Side-chain swaps in a minibinder against a Paenibacillus GIY-YIG protein

The target was a GIY-YIG domain-containing protein from Paenibacillus, and the sequence used may represent a single domain of it.

Target sequence: MEKSKRKELAYNYAHSHRPMGVYRIVNTRNDKAFVGSSLNLDGVWNKHKFMLDIGNHDNKALQADWKEYGEKAFVFEILEQIKPEEDFVAEVSELAKYRKLLPDMENKWLEQLSPYGDRGYLKKK

The site was a helical stretch and its adjoining loop, where hydrophobic side chains lay among charged and polar ones. The binder was a 67-residue miniprotein with three helices.

Starting binder sequence: QPMTDAEFDRYYASFKRQLRALRRAGASSRRIEAFGDYFMDREVGAQFGPEEIERFVERLRRRLRAQ

Backbone model:
């Protein structure tokens, strides 16, 4: 009973205070970049690292370089962020608003950084 | 409440067993990622809060890198 209540409170707190935005992961050994966006900037790097460590990341070029250069070669940088309202849990429509904003923000950074080919891990649409 | 070494070993063994089963079934990267989220939120999270889950994930990653 207490553990279930504590977990519920921790879940609500984490979701009400998570920054959102656009980030990049840079291989400092070859300057290649991966650019993405997330509704949870605090957790997205750990999720990337987890999938890369177990060998099951969707981006195969990034996966290969992770294996070759190791985690220490990579840095994570927030490019731009949006912080949600403090009462985020009470306003589901606010999440939908942010979910629609992130692709446009990401596209802006993709135009500026061009993380394709020799410059990065993404493929042009 | 901190996770004991014995608790970590049990969760680690459970995680590896389930991951192995998913790989044998041909699970996609997306399905494996969803499993990881479920495991952390529902299995580990049934007993531990977010801070301890983060410590578990970091410890799990170190163990997996060591092979």
């Amino acid at each position: 009973m207490e553990k279930s209540k504590r977990k519920e409170l921790a879940y609500n707190y984490a979701h009400s205070h998570r920054p959102m935005g656009v980030y990049r992961i840079v291989n400092t050994r070859n300057d290649k970049a991966f650019v993405g966006s997330s509704l949870n900037l605090d957790g997205v790097w750990n999720k990337h690292k987890f999938m890369l460590d177990i060998g099951n990341h969707d981006n195969k070029a990034l996966q290969a370089d992770w294996k070759e250069y190791g985690e220490k070669a990579f840095v994570f940088e927030i490019l731009e962020q949006i912080k949600p309202e403090e009462d985020f849990v009470a306003e589901v429509s606010e999440l939908a608003k942010y979910r629609k904003l992130l692709p446009d923000m990401e596209n802006k950074w993709l135009e500026q950084l061009s993380p394709y080919g020799d410059r990065g891990y993404l493929k042009k649409k | 409440q901190p996770m004991t070494d014995a608790e970590f070993d049990r969760y680690y063994a459970s995680f590896k067993r389930q991951l192995r089963a998913l790989r044998r079934a041909g699970a996609s990267s997306r399905r494996i990622e969803a499993f990881g989220d479920y495991f952390m939120d529902r299995e580990v999270g049934a007993q531990f809060g977010p801070e301890e889950i983060e410590r578990f994930v970091e410890r799990l990653r170190r163990r997996l890198r060591a092979q």

On the target, the site comprised helical residues K47, K49, F50, M51, D53, I54 and E71, and loop residues N56, H57 and D58. All structures and binding effects described here were computed, and none was measured. A script chose the swaps, and each design was built from and compared with the best one so far, called the incumbent. The first incumbent was the starting binder, which could not be placed reliably on the target.

1. S29->T added a methyl group to a small polar residue in binder helix 2. With the starting placement uncertain, S29 had no assignable partners. The design ranked lower and was dropped. Its placement was also unresolved, so contacts could not explain the result, although threonine's branched side chain is generally a poor fit for helices.

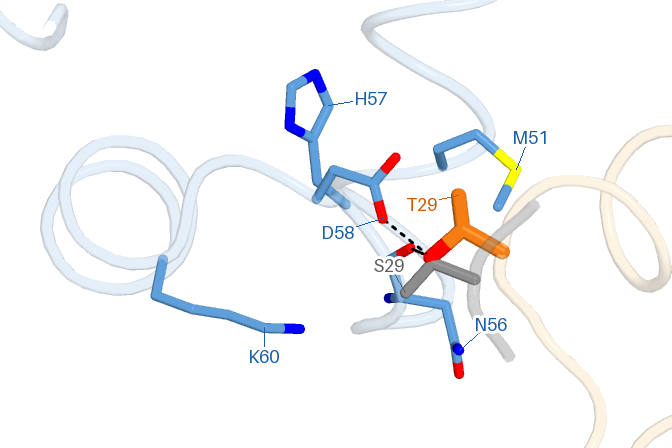
Binder swap S29->T, with the old side chain in gray, the new one in orange, and target residues M51, N56, H57, D58 and K60 in blue. Each close-up shows one of several predicted models, with close polar atoms joined by dashes; the text follows the consensus of the predictions, so the two can differ.

2. F15->I in binder helix 1 was paired with A46->R in helix 2, removing an aromatic ring and adding a positive charge. Neither original residue had known target contacts. The pair came out behind in the prediction and was discarded. No dependable binding geometry emerged, and the effects of the swaps could not be separated.

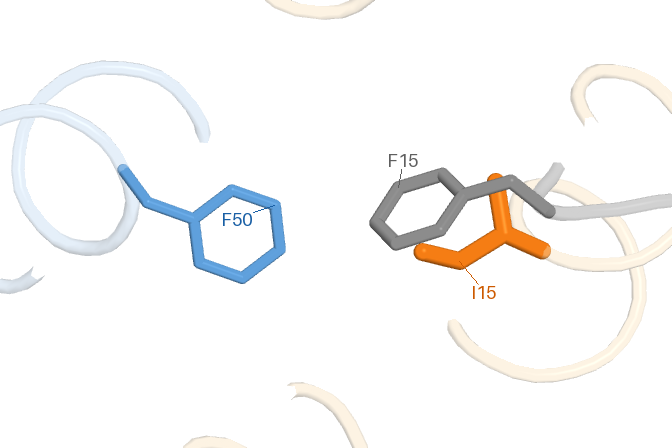
Binder swap F15->I, shown with target residue F50.

3. I32->V shortened a hydrophobic side chain in binder helix 2, while L60->Y put a larger, more polar one in helix 3. What I32 and L60 touched was unknown. Together the swaps were predicted to diminish binding, and the incumbent stayed. The binder still lacked a settled position. Altered hydrophobic packing was a possible cause, but neither swap could be singled out.

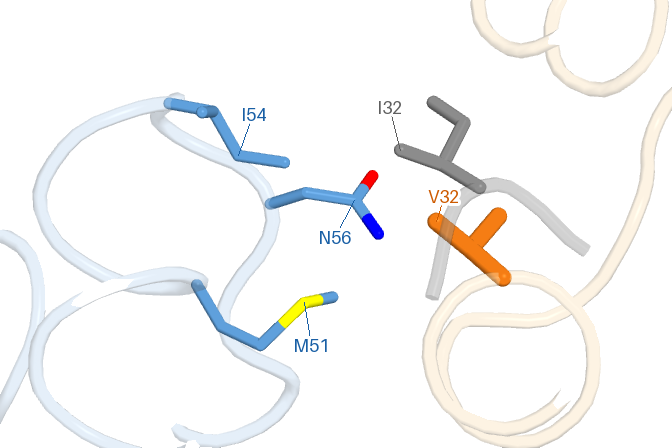
Binder swap I32->V, shown with target residues M51, I54 and N56.

4. S29->D placed a negative charge in binder helix 2, where the serine had no established partner. This design fell behind the incumbent in the prediction and was not kept. Its docking remained too uncertain to say what the aspartate met.

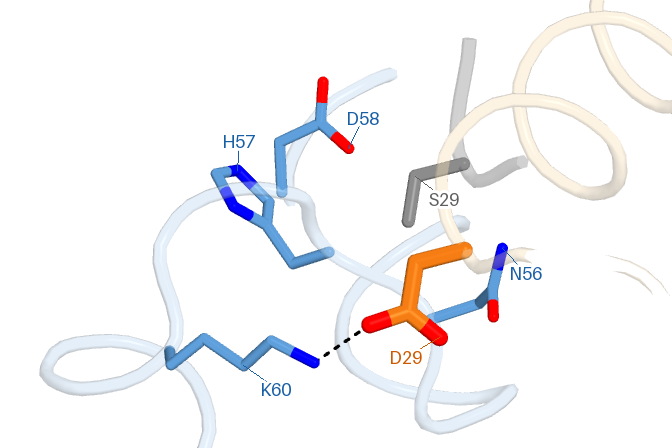
Binder swap S29->D, shown with target residues N56, H57, D58 and K60.

5. R23->N in binder helix 1 and R65->N in helix 3 exchanged long, positive side chains for short, neutral amides. Neither arginine's contacts could be read from the starting model. The design ranked lower and was set aside. It gave no trustworthy complex, leaving open whether charge, reach or helix stability mattered, and at which position.

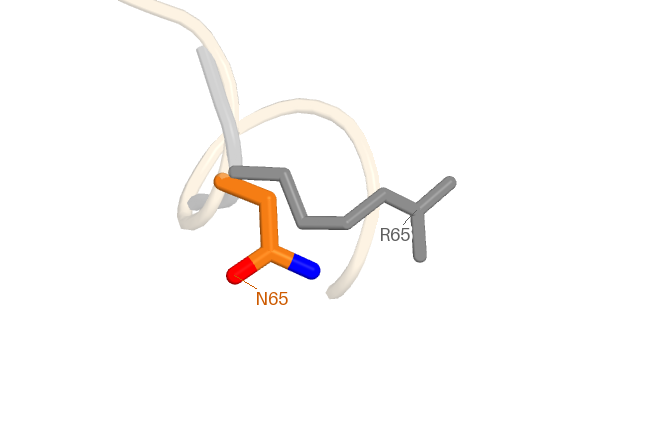
Binder swap R65->N, with the old binder laid onto the new pose and no target residue near enough to draw.

6. V57->M gave binder helix 3 a longer, more flexible hydrophobic residue in place of a valine with undetermined contacts. The ranking was essentially unchanged, so valine was retained. Methionine did not resolve how the binder sat on the target.

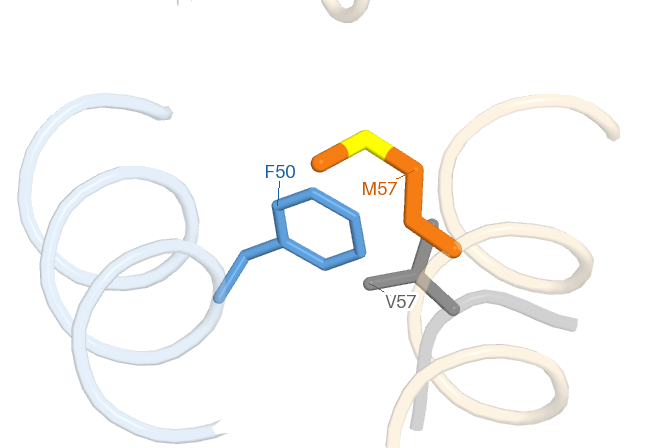
Binder swap V57->M, shown with target residue F50.

7. R61->Q removed a positive charge from binder helix 3 while keeping a polar side chain. The partners of R61 were undefined in the incumbent. The prediction put this design behind, and it was dropped. Without a reliable complex, the loss of arginine's charge or reach was only a tentative explanation.

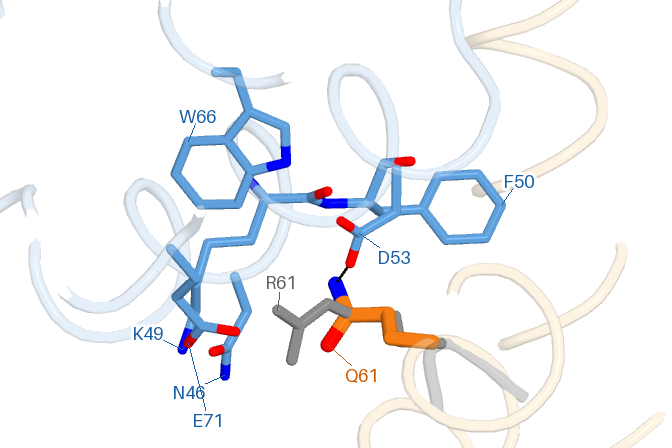
Binder swap R61->Q, shown with target residues N46, K49, F50, D53, W66 and E71.

8. R61->K replaced the same arginine, still without assigned contacts, with another positive residue. The design ranked lower, and R61 stayed. Placement was again uncertain, but the glutamine and lysine results together suggested that charge alone was insufficient. Arginine's length or its broad hydrogen-bonding guanidinium group may have mattered.

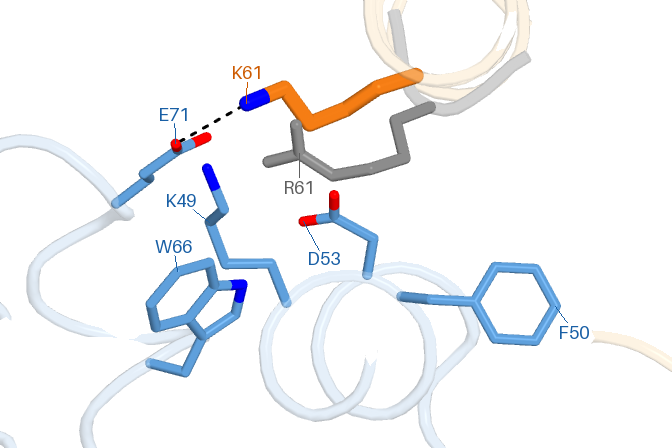
Binder swap R61->K, shown with target residues K49, F50, D53, W66 and E71.

9. R23->Q put a neutral amide in binder helix 1, where the arginine had no identifiable partner. The design came out ahead in the prediction and became the incumbent. The binder now had a defined position, with Q23 hydrogen-bonded to the backbone of target I54 and to target N56. Glutamine can both donate and accept hydrogen bonds, which plausibly helped seat the binder where the target helix gave way to the loop.

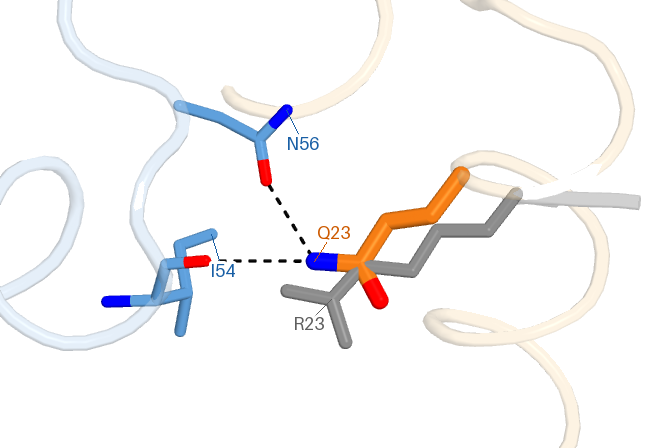
Binder swap R23->Q, shown with target residues I54 and N56.

10. L64->F introduced an aromatic ring in binder helix 3, where leucine had only grazed target I54. The modelled interface improved, and F64 was carried forward with Q23. The ring rested against I54. Elsewhere, binder M40 gained contact with target F50 and binder R61 settled against target D53, although Q23 lost its hydrogen bond to the I54 backbone. The larger side chain probably filled space that leucine had left open, with closer packing outweighing the lost bond.

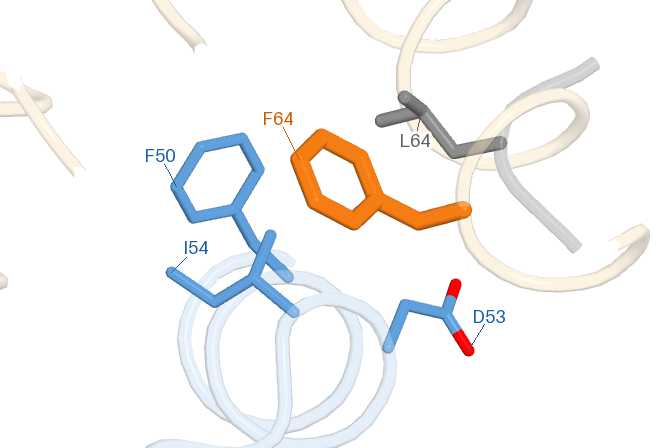
Binder swap L64->F, shown with target residues F50, D53 and I54.

11. E51->A removed an acidic side chain from binder helix 3 that had made no lasting contact with the target. The design ranked about level with the incumbent and was not adopted. Alanine did not engage the target either, consistent with a position outside the interface.

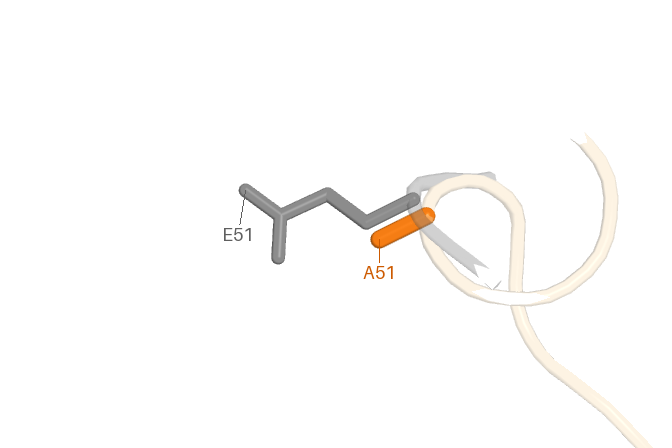
Binder swap E51->A, with no target residue near enough to draw.

12. E54->Q neutralized another glutamate in binder helix 3, also without a persistent target partner. The swap was predicted to diminish binding, so E54 remained. Q54 likewise formed no stable contact, and the interface offered no explanation. An effect on the binder's own charge balance was possible.

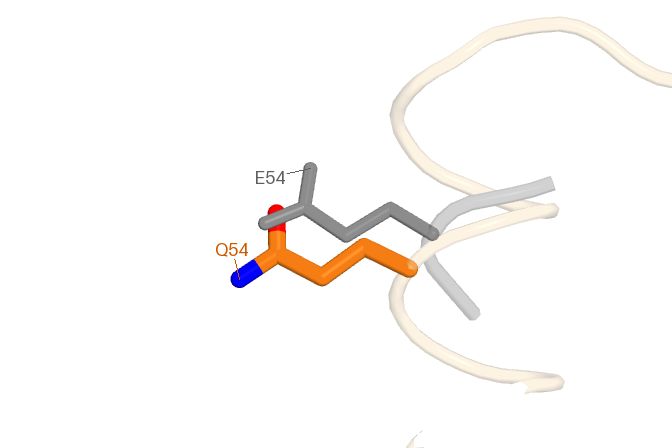
Binder swap E54->Q, with no target residue within drawing range.

13. R61->W placed a bulky, neutral ring in binder helix 3. In the incumbent, R61 lay against target K49, F50 and D53 and formed salt bridges with D53 and E71, despite the nearby positive charge of K49. The modelled interface deteriorated sharply, and the swap was rejected. W61 still touched K49 and F50, but the salt bridges were gone. Binder E33 also lost its salt bridge to target K47, and binder M40 its contact with F50, while Q23 regained its bond to the target I54 backbone. Taken with the glutamine and lysine designs, this suggested that pairing with the target's acidic residues required arginine's shape as well as its charge.

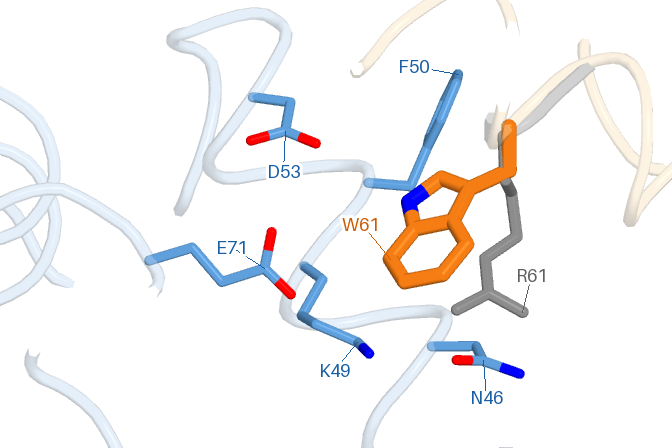
Binder swap R61->W, with the old binder laid onto the new pose and target residues N46, K49, F50, D53 and E71 drawn.

14. I32->S put a small polar residue in binder helix 2, where isoleucine had nestled against target M51 and N56. The design ranked far lower, and I32 was kept. The binder could no longer be placed with confidence. Serine probably removed a hydrophobic support for the interface, the binder's fold or both. The earlier valine design fitted that reading, though it had also carried L60->Y.

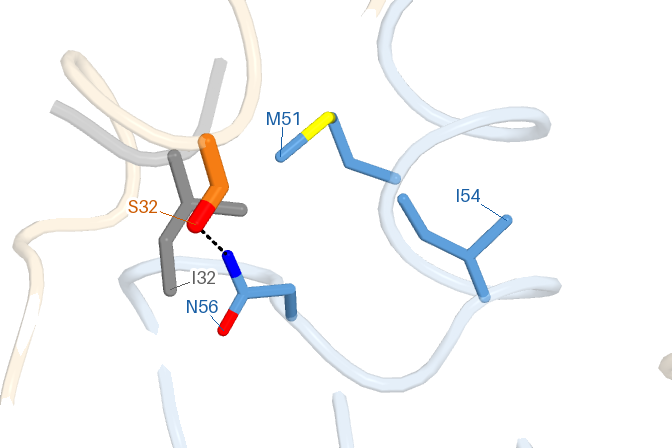
Binder swap I32->S, shown with target residues M51, I54 and N56.

15. Q23->R restored the original residue in binder helix 1, and S29->N introduced an amide in helix 2. Q23 had touched and hydrogen-bonded to target N56. S29 had bonded to the backbone of target N56 and D58 and rested against D58. The pair was predicted to boost binding, and this design became the incumbent. R23 hydrogen-bonded to N56 and the target I54 backbone, while N29 both bonded to and lay against N56 and D58. Binder L19 lost its contact with I54. Asparagine may have suited the loop because it can donate hydrogen bonds without threonine's branching near the backbone or aspartate's negative charge beside D58, although those swaps were tested in the starting binder. Neither new swap could be credited alone, and the return of arginine suggested that glutamine's earlier advantage might depend on the surrounding sequence.

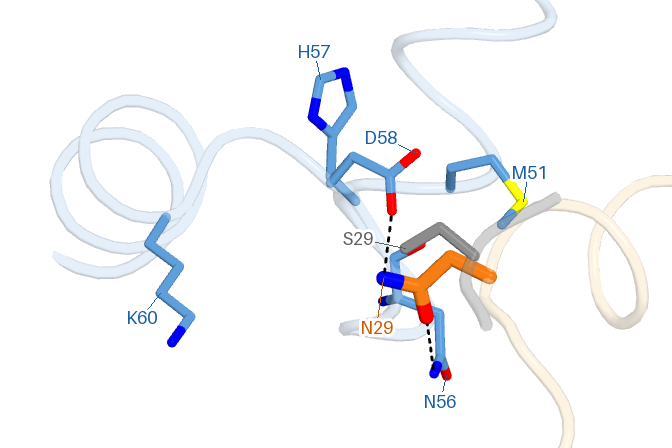
Binder swap S29->N, shown with target residues M51, N56, H57, D58 and K60.

16. V57->I slightly enlarged a residue in binder helix 3 that leaned on target F50. The prediction showed little difference, and the incumbent stood. I57 kept the F50 contact, while binder I32 lost its contact with target M51. Along with the earlier methionine result, this suggested that position 57 tolerated larger hydrophobic residues without benefiting from them.

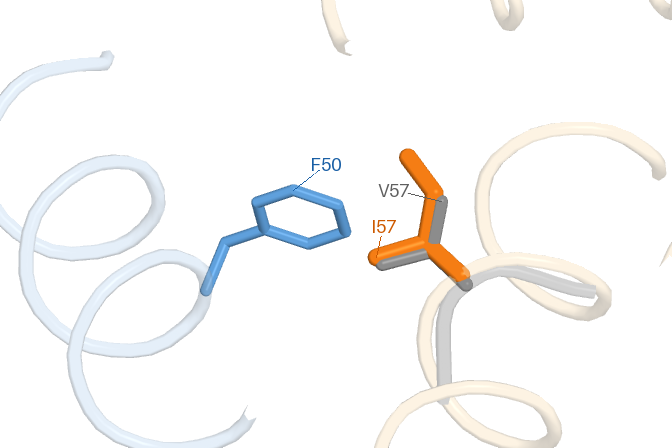
Binder swap V57->I, shown with target residue F50.

Design 15 was the best overall, ranking far higher than the start and having a confidently predicted interface. Because position 23 had returned to arginine, it differed from the starting binder only by S29->N and L64->F.

Final binder sequence: QPMTDAEFDRYYASFKRQLRALRRAGASNRRIEAFGDYFMDREVGAQFGPEEIERFVERLRRRFRAQ

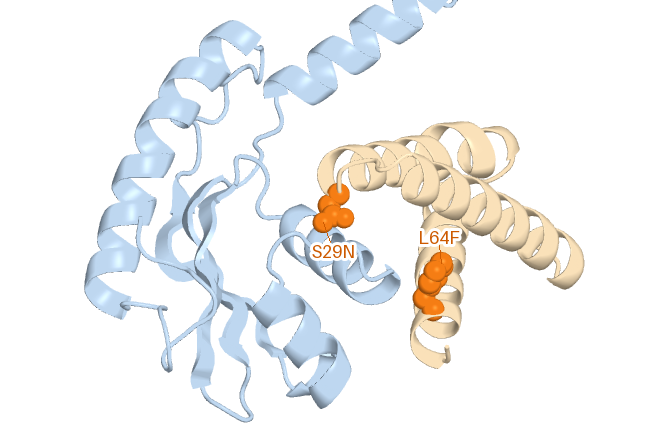
The whole final complex, with the target in pale blue, the binder in pale orange, and side chains that differ from the start as orange spheres.

The predictions favored a binder that covered the target's hydrophobic patch of F50, M51 and I54 with nonpolar side chains. Binder F15, M40, V57 and L60 gathered around F50, I32 met M51, and an aromatic ring at position 64 covered I54 better than leucine did. At the neighboring loop, they favored hydrogen-bonding groups: arginine or glutamine at binder position 23 for target N56 and the I54 backbone, and asparagine at 29, tested only together with the return of R23, for target N56 and D58.

Complementary charges bordered this patch in the final model. Binder R61 and R65 paired with target D53 and E71, and binder E33 and D37, which were never swapped, paired with target K47. The predictions argued most strongly against a small polar residue at binder position 32 and tryptophan at 61, where even lysine fell short of arginine. They also disfavored threonine or aspartate at 29 and, for unclear reasons, glutamine at 54, while extra bulk at 57 brought no expected gain in binding.